Interviewer: The target is dTDP-4-dehydrorhamnose 3,5-epimerase from a Gammaproteobacteria bacterium.

Target sequence: MDIVNLGIPDVKILKPVRHNDQRGFFSEIFSQPTLKAAGLQLDIVQENFAFSIQQNTIRGLHYQAPPYAQDKLIQVVRGAIFDVALDLRKGSPWFGQFVSAEISADNWNQILVPAGFAHGLCTLEPNTAVIYKVTAPYSPEHEGGICWDDPDLQIPWPISPQDALLSDRDQAMPHLSELDSPFDYARLTP

Starting minibinder: DDSGKMYIIIVPFEDRGKTETVAIPYPDKNVTATSKVRKMKDGRYMAFVTVTDKDGNQAHFRYELQ

Predicted starting complex, target first:
């Protein structure tokens, strides 16, 4: 398992090893001892599956507020996504900055989005299947988000806005300038 | 935090006839950086810097310019 820090170093790319033979491959995609040895403690309590029929499907940007803040470990088992993590931690050196990565079945990579970040994705292929692990259970009373096309952010989604497929809820999210973020950089501990 | 690794990016600020520099913390030597200056609707000038690593992962930084 290789672990790489992105330009906001709390966001990481994980690269599980694939052991190939004539039948396909075996891969250890999650191991608490392996992650703990790398200094990561992900107390996973829930795993979700999202299937998107169409490419250009956008989900996000989403977060859950404390005390239900989530680390998210995201993997694509079919297809590909353009993934975004936006730092919402007040007092962070990277507040309002974001990272992006392509996460795909072909690359067999994962992205770790820590608590305090808003997460979003855009599917790059039809029939994209995403599995993600979270460190806190779903809490609808603590849901929040940031508008996917906030003009101050200039998120380089690989699609035109008129081609994007989003839920009504995701279209109605606030801009970053309108949000009083519930996350404090100094107080965030998993 | 990858302390001690800072990259200085030269940002053309053509509307003011000058160049600016920004320091960007980045953990990898094998990166490319691009920048763009935009005048926002509220009149602020913002530099948008994109740093791309060898795998195509990107970090996106926004800085207000004077």
């Amino acid at each position: 398992m290789d672990i790489v820090n992105l330009g906001i170093p709390d966001v990481k790319i994980l690269k599980p090893v694939r052991h190939n033979d004539q039948r396909g491959f075996f891969s250890e995609i999650f191991s608490q001892p392996t992650l703990k040895a790398a200094g990561l403690q992900l107390d996973i309590v829930q795993e979700n599956f999202a299937f998107s029929i169409q490419q250009n499907t956008i989900r996000g940007l989403h977060y859950q507020a404390p005390p239900y803040a989530q680390d998210k470990l995201i993997q694509v088992v079919r297809g590909a996504i353009f993934d975004v993590a936006l730092d919402l931690r007040k007092g962070s050196p990277w507040f309002g900055q974001f990272v992006s990565a392509e996460i795909s079945a072909d690359n067999w990579n994962q992205i770790l989005v820590p608590a305090g970040f808003a997460h979003g994705l855009c599917t790059l292929e039809p029939n994209t299947a995403v599995i993600y692990k979270v460190t806190a259970p779903y809490s609808p009373e603590h849901e929040g988000g940031i508008c996917w096309d906030d003009p101050d952010l200039q998120i380089p989604w690989p699609i035109s806005p008129q081609d994007a497929l989003l839920s009504d809820r995701d279209q109605a999210m606030p801009h970053l300038s309108e949000l009083d973020s519930p996350f404090d950089y100094a107080r965030l501990t998993p | 935090d990858d302390s001690g690794k800072m990259y200085i990016i030269i940002v053309p600020f053509e509307d003011r006839g000058k160049t600016e520099t920004v320091a960007i913390p980045y953990p990898d030597k094998n990166v490319t950086a691009t920048s763009k200056v935009r005048k926002m609707k509220d009149g602020r000038y913002m530099a948008f810097v994109t740093v791309t690593d060898k795998d195509g992962n990107q970090a996106h930084f926004r800085y207000e310019l004077q």

Designer: Every structure and binding outcome here is computed rather than measured.

Interviewer: What does Y26L/R38N/R62N do?

Designer: Predicted binding is weaker than for the starting design. Binder position 26 loses contact with target G7, while N38 keeps a hydrogen bond to target Q154 but no longer rests against it. N62 still bonds to target G96 and Q97, yet gives up D152 and L153, probably for lack of reach. New contacts from binder K36 and M46 apparently don't compensate.

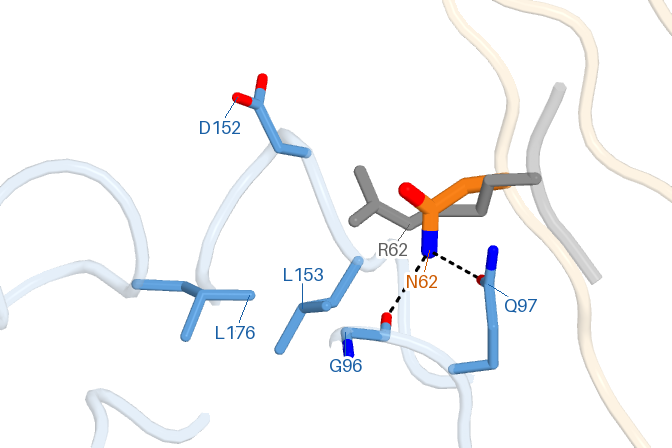
R62N near target G96, Q97, D152 and L153, with the old side chain gray, the new one orange and target residues blue. The close-ups each come from a single predicted structure, whose polar contacts are dashed; the description keeps to bonds found in a majority of the models.

Interviewer: And R44M/F61D?

Designer: The model finds binding far less likely and cannot place the binder reliably. Methionine cannot form R44's salt bridge with target D152, and aspartate puts a charge where F61's ring lay against target Q97. Either could be responsible.

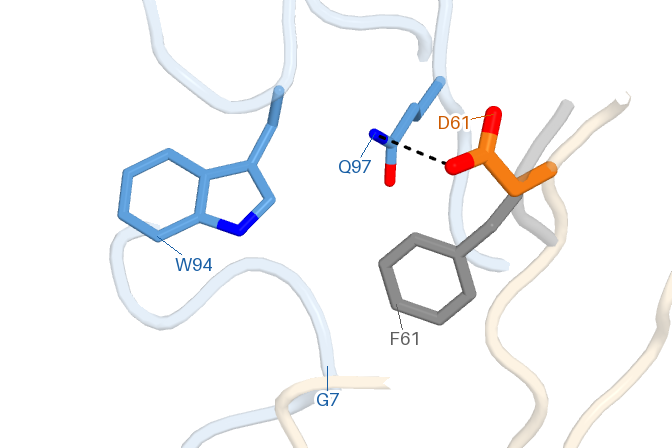
F61D with target G7, W94 and Q97.

Interviewer: How about P27D/D53I/A59V?

Designer: Predicted binding is much weaker, with no trustworthy complex. Binder P27 and D53 only grazed the target around L6, but A59, on the fifth strand, sat against target G7. A branched valine may crowd that spot.

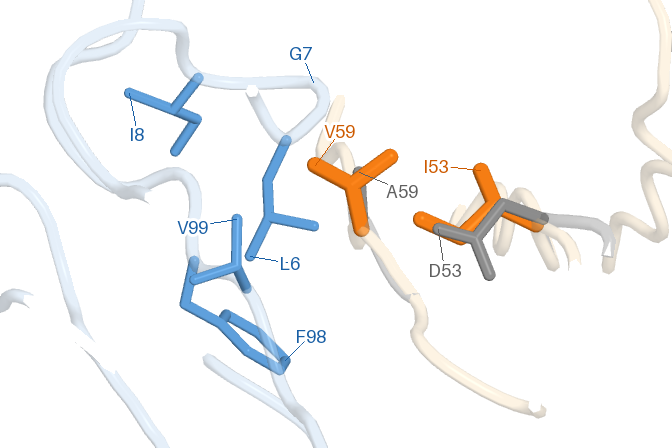
A59V and D53I near target L6, G7, F98 and V99.

Interviewer: What happens with Y26F/M40F?

Designer: This variant is less likely to bind, by the model. Binder F26 still meets target G7, and F40 makes fuller contact with target P151 and D152 than methionine did. The contacts don't explain the decline.

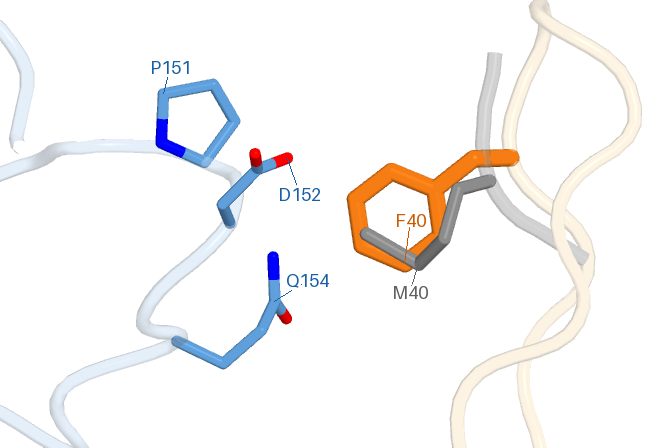
M40F beside target P151, D152 and Q154.

Interviewer: And T21K/A59S?

Designer: Predicted binding weakens. Binder position 21 has no lasting target contact either way. S59 trades alanine's nonpolar contact with target G7 for a hydrogen bond to its backbone, which may not repay the cost of taking a hydroxyl out of water.

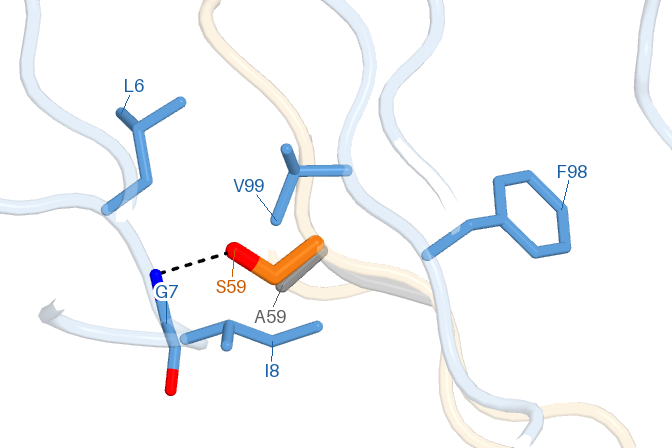
A59S near target L6, G7, F98 and V99.

Interviewer: What about P25Y/F48L?

Designer: Predicted binding is about the same, so the starting design remains the current lead. Binder Y25 lies against target W94 and bonds to it through the backbone, while L48 keeps the contact with target Q154. Binder R62 shifts from target G96 toward F98, L153 and Q154, so gains and losses may cancel.

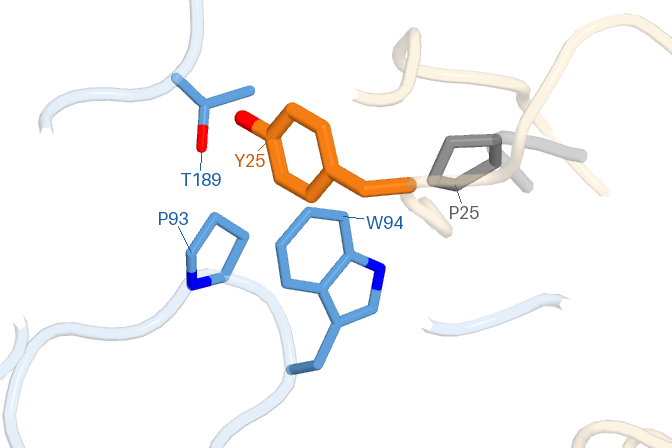
P25Y with target P93, W94 and T189.

Interviewer: How does D2S/Y26F fare?

Designer: By the model, it is far less likely to bind. Binder position 2 stays off the target and F26 still touches target G7, so contacts offer no explanation. Both variants containing Y26F fare poorly, which hints that the hydroxyl matters, though neither isolates it.

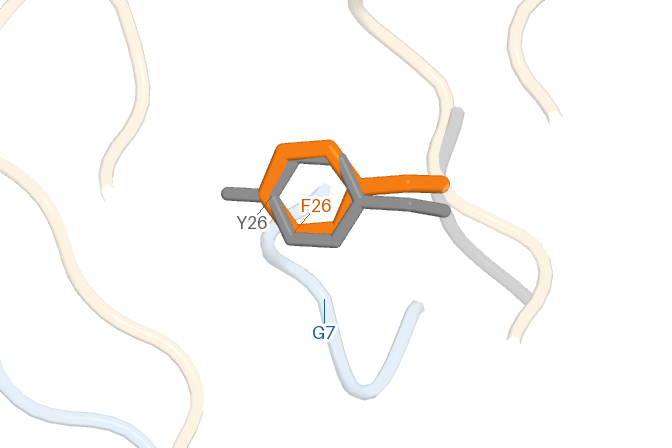
Y26F beside target G7.

Interviewer: And P25V/A59E?

Designer: Predicted binding falls sharply, and the binder's placement becomes uncertain. Binder P25 only brushed target G7 and W94. The likelier trouble is a long, charged glutamate where A59's methyl group fitted against target G7.

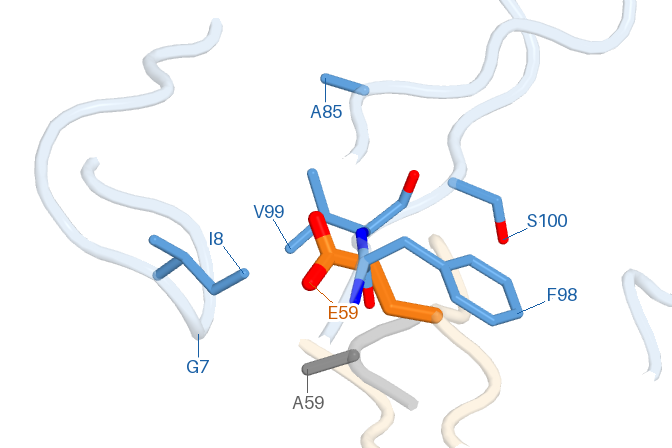
A59E laid onto the earlier design's pose, near target G7, I8, F98 and V99.

Interviewer: What comes of Y26D/H60N/R62E?

Designer: Binding is far less likely in the model, which finds no dependable arrangement. Binder Y26 covered target G7, and H60 paired backbones with target F98 while touching V99, S100 and P156. R62 donated hydrogen bonds to the backbone of target G96 and D152, a job glutamate's side chain cannot do.

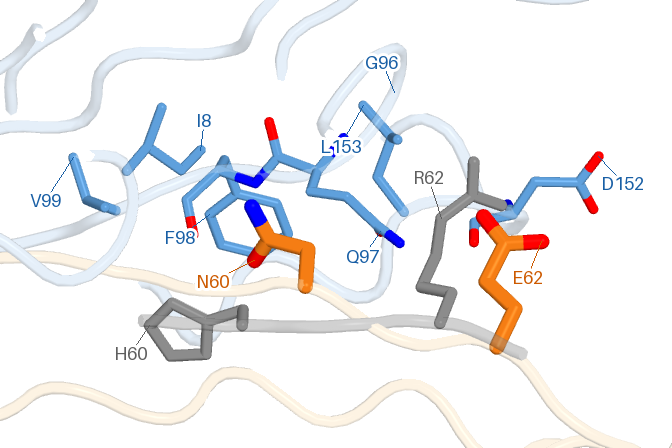
H60N and R62E laid onto the earlier design's pose, near target G96, Q97, F98, V99 and D152.

Interviewer: And P27L/Y63S?

Designer: Predicted binding is weaker. Binder P27, in a loop, skimmed target N5 through G7, and Y63 skimmed target Q97. Neither replacement holds a contact. Those light touches may count, or the old residues may support the binder's shape.

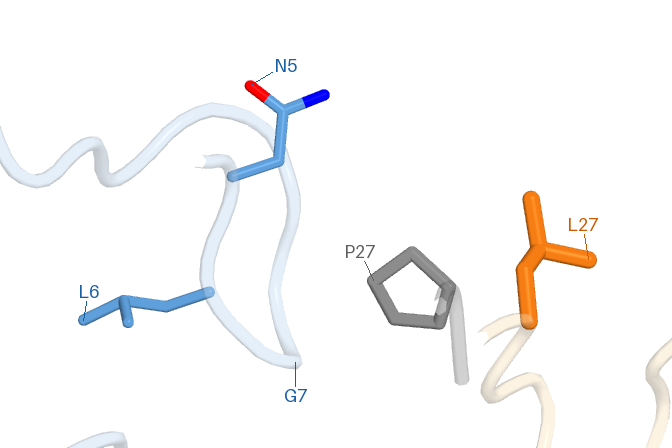
P27L near target N5, L6 and G7.

Interviewer: What does M40I/F48Y/F61S give?

Designer: A design less likely to bind, by the model. Binder I40 loses methionine's faint contacts, while Y48 adds a hydrogen bond to the backbone of target D152. S61 still touches target Q97, but neighbouring R62 loses its backbone bond to Q97 and its contact with target L153. Removing F61's ring may loosen that end of the strand.

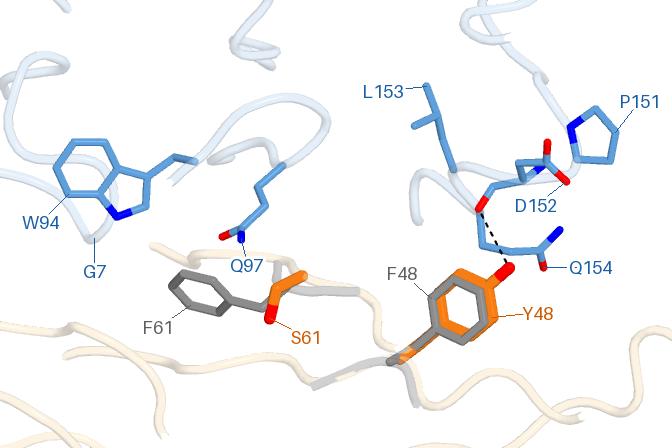
F48Y and F61S with target W94, Q97, D152 and Q154.

Interviewer: How about D53V/N57S?

Designer: Predicted binding is much weaker. Binder S57 keeps target A101 but loses L6, which V53 doesn't touch either. The salt bridge from binder D55 to target K15 also disappears. The old polar residues may hold D55's loop in position.

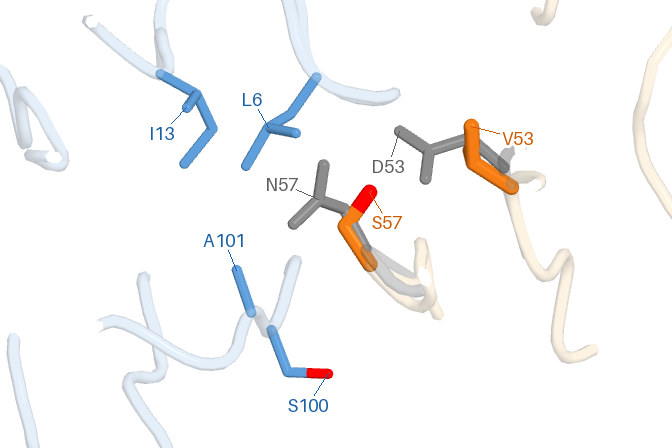
N57S and D53V near target L6, I13, S100 and A101.

Interviewer: And F48Y/Q58K?

Designer: Predicted binding is stronger, and this becomes the current lead. Binder Y48 keeps the contact with target Q154, adds one with D152 and hydrogen-bonds to D152's backbone. K58 retains glutamine's backbone pairing with target S100. The tyrosine hydroxyl is a plausible cause, but lysine may contribute, and F48Y wasn't enough alongside M40I/F61S.

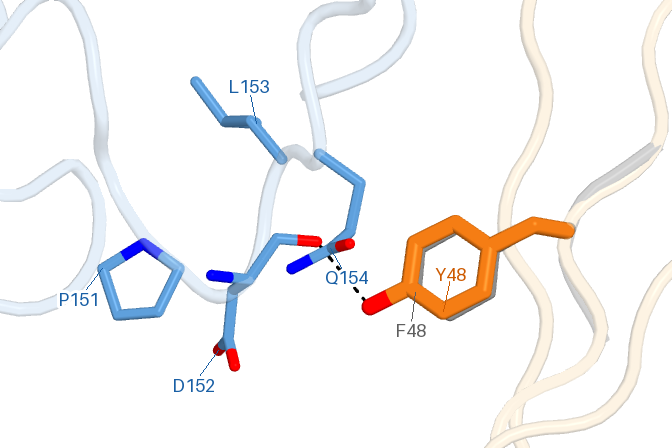
F48Y beside target P151, D152, L153 and Q154.

Interviewer: What does F13Y/R16K do to that lead?

Designer: The model makes it less likely to bind. Neither binder position has a stable target contact before or after, so the contacts leave this unexplained.

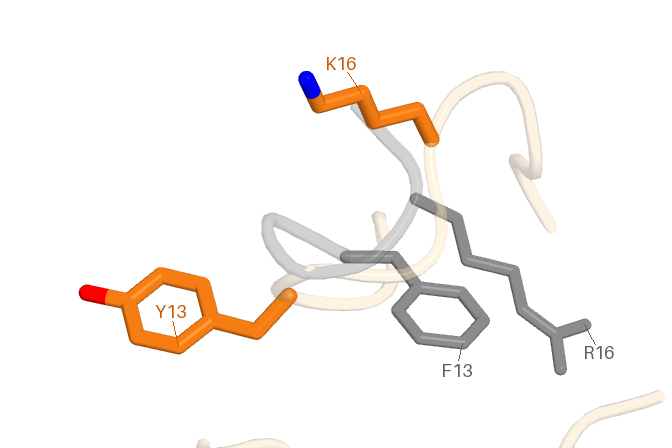
F13Y and R16K, with no target residue close enough to be drawn.

Interviewer: And K58I/H60N?

Designer: Predicted binding drops steeply. Backbone pairing with target S100 and F98 survives, but binder N60 lacks histidine's contacts with target V99 and P156 and its hydrogen bond to S100. Binder N57 also leaves target A101. Pairing alone seems insufficient, and the histidine ring may be what's missing, although I58 could share the blame.

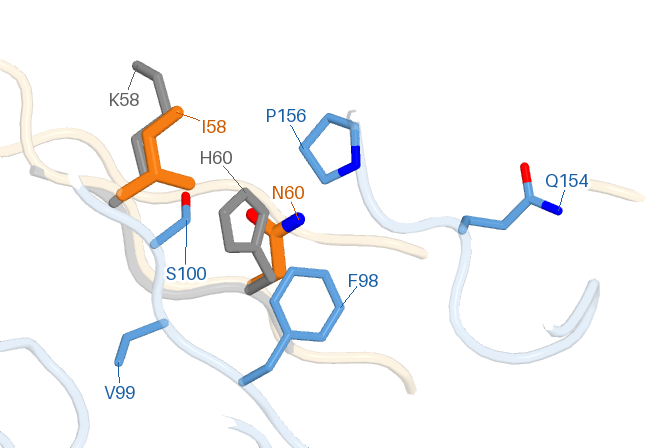
H60N and K58I near target F98, V99, S100 and P156.

Interviewer: What about M6F/I8T/A47V?

Designer: It is far more likely to bind, by the model, and becomes the current lead. Binder M6, in a loop, had no persistent contact, whereas F6 nestles against target P9 and W94. Proline and tryptophan rings are good partners for an aromatic side chain, so that probably helps. Binder T8 and V47 stay off the target but could act through the fold.

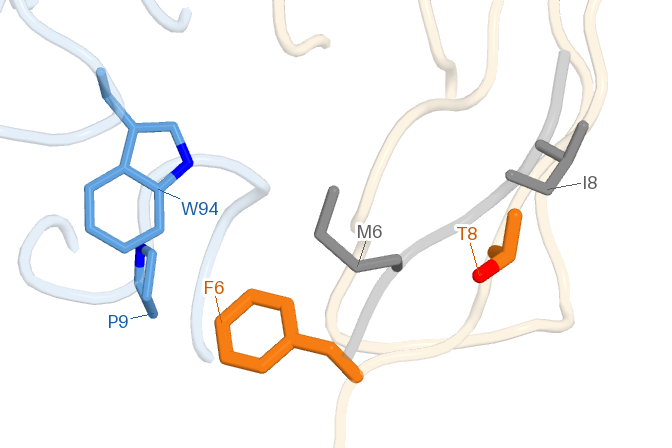
M6F and I8T near target P9 and W94, with the old binder laid onto the new pose.

Interviewer: And F6M/Y48F/K58E?

Designer: Predicted binding is weaker, so the current lead stays. Binder M6 gives up target P9 and W94, F48 loses target D152, and E58 keeps the backbone pairing with target S100. Binder P25 gains target P93, while R38 and H60 lose some contact. This fits a role for F6 and Y48 without separating them from the charge reversal at 58.

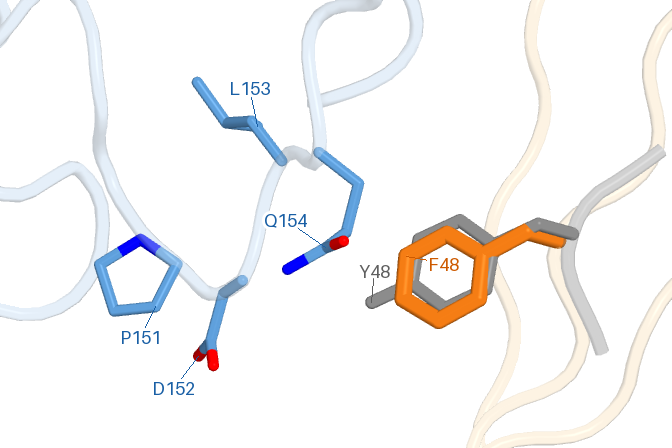
Y48F beside target P151, D152, L153 and Q154.

Interviewer: Which design comes out best overall?

Designer: The one carrying M6F/I8T/A47V/F48Y/Q58K. Its modelled interface is confident, and its predicted binding is much stronger than at the start.

Final sequence: DDSGKFYTIIVPFEDRGKTETVAIPYPDKNVTATSKVRKMKDGRYMVYVTVTDKDGNKAHFRYELQ

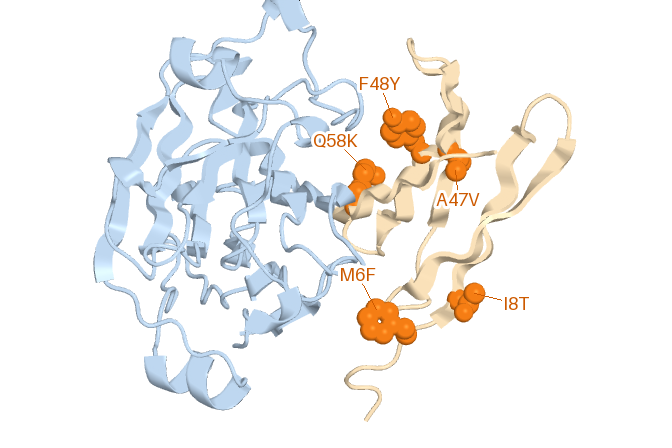
The final complex, with the target pale blue, the binder pale orange and side chains that differ from the start as orange spheres.

Interviewer: What does this target want from a binder?

Designer: The predictions favor a strand that pairs with the target's Q97 to S100 stretch. Along that binder strand, they favor N57 against target L6 and A101, a small nonpolar A59 at G7, H60 against F98, V99 and P156, an aromatic F61 at Q97, and a long hydrogen-bond donor, R62, reaching the G96 and D152 backbone.

Around it, they favor binder F6 on target P9 and W94, with Y26 and P27 over G7. The target's D152 to Q154 loop suits binder R38, R44 and Y48, which offer hydrogen bonds and positive charge, while target K15 suits the acidic binder D55.

The predictions argue against larger or polar residues at binder position 59, smaller ones at 57 and 60 to 62, and acids at 26, 61 or 62. These preferences are inferred from combined mutations, and even conservative changes away from the target can weaken predicted binding.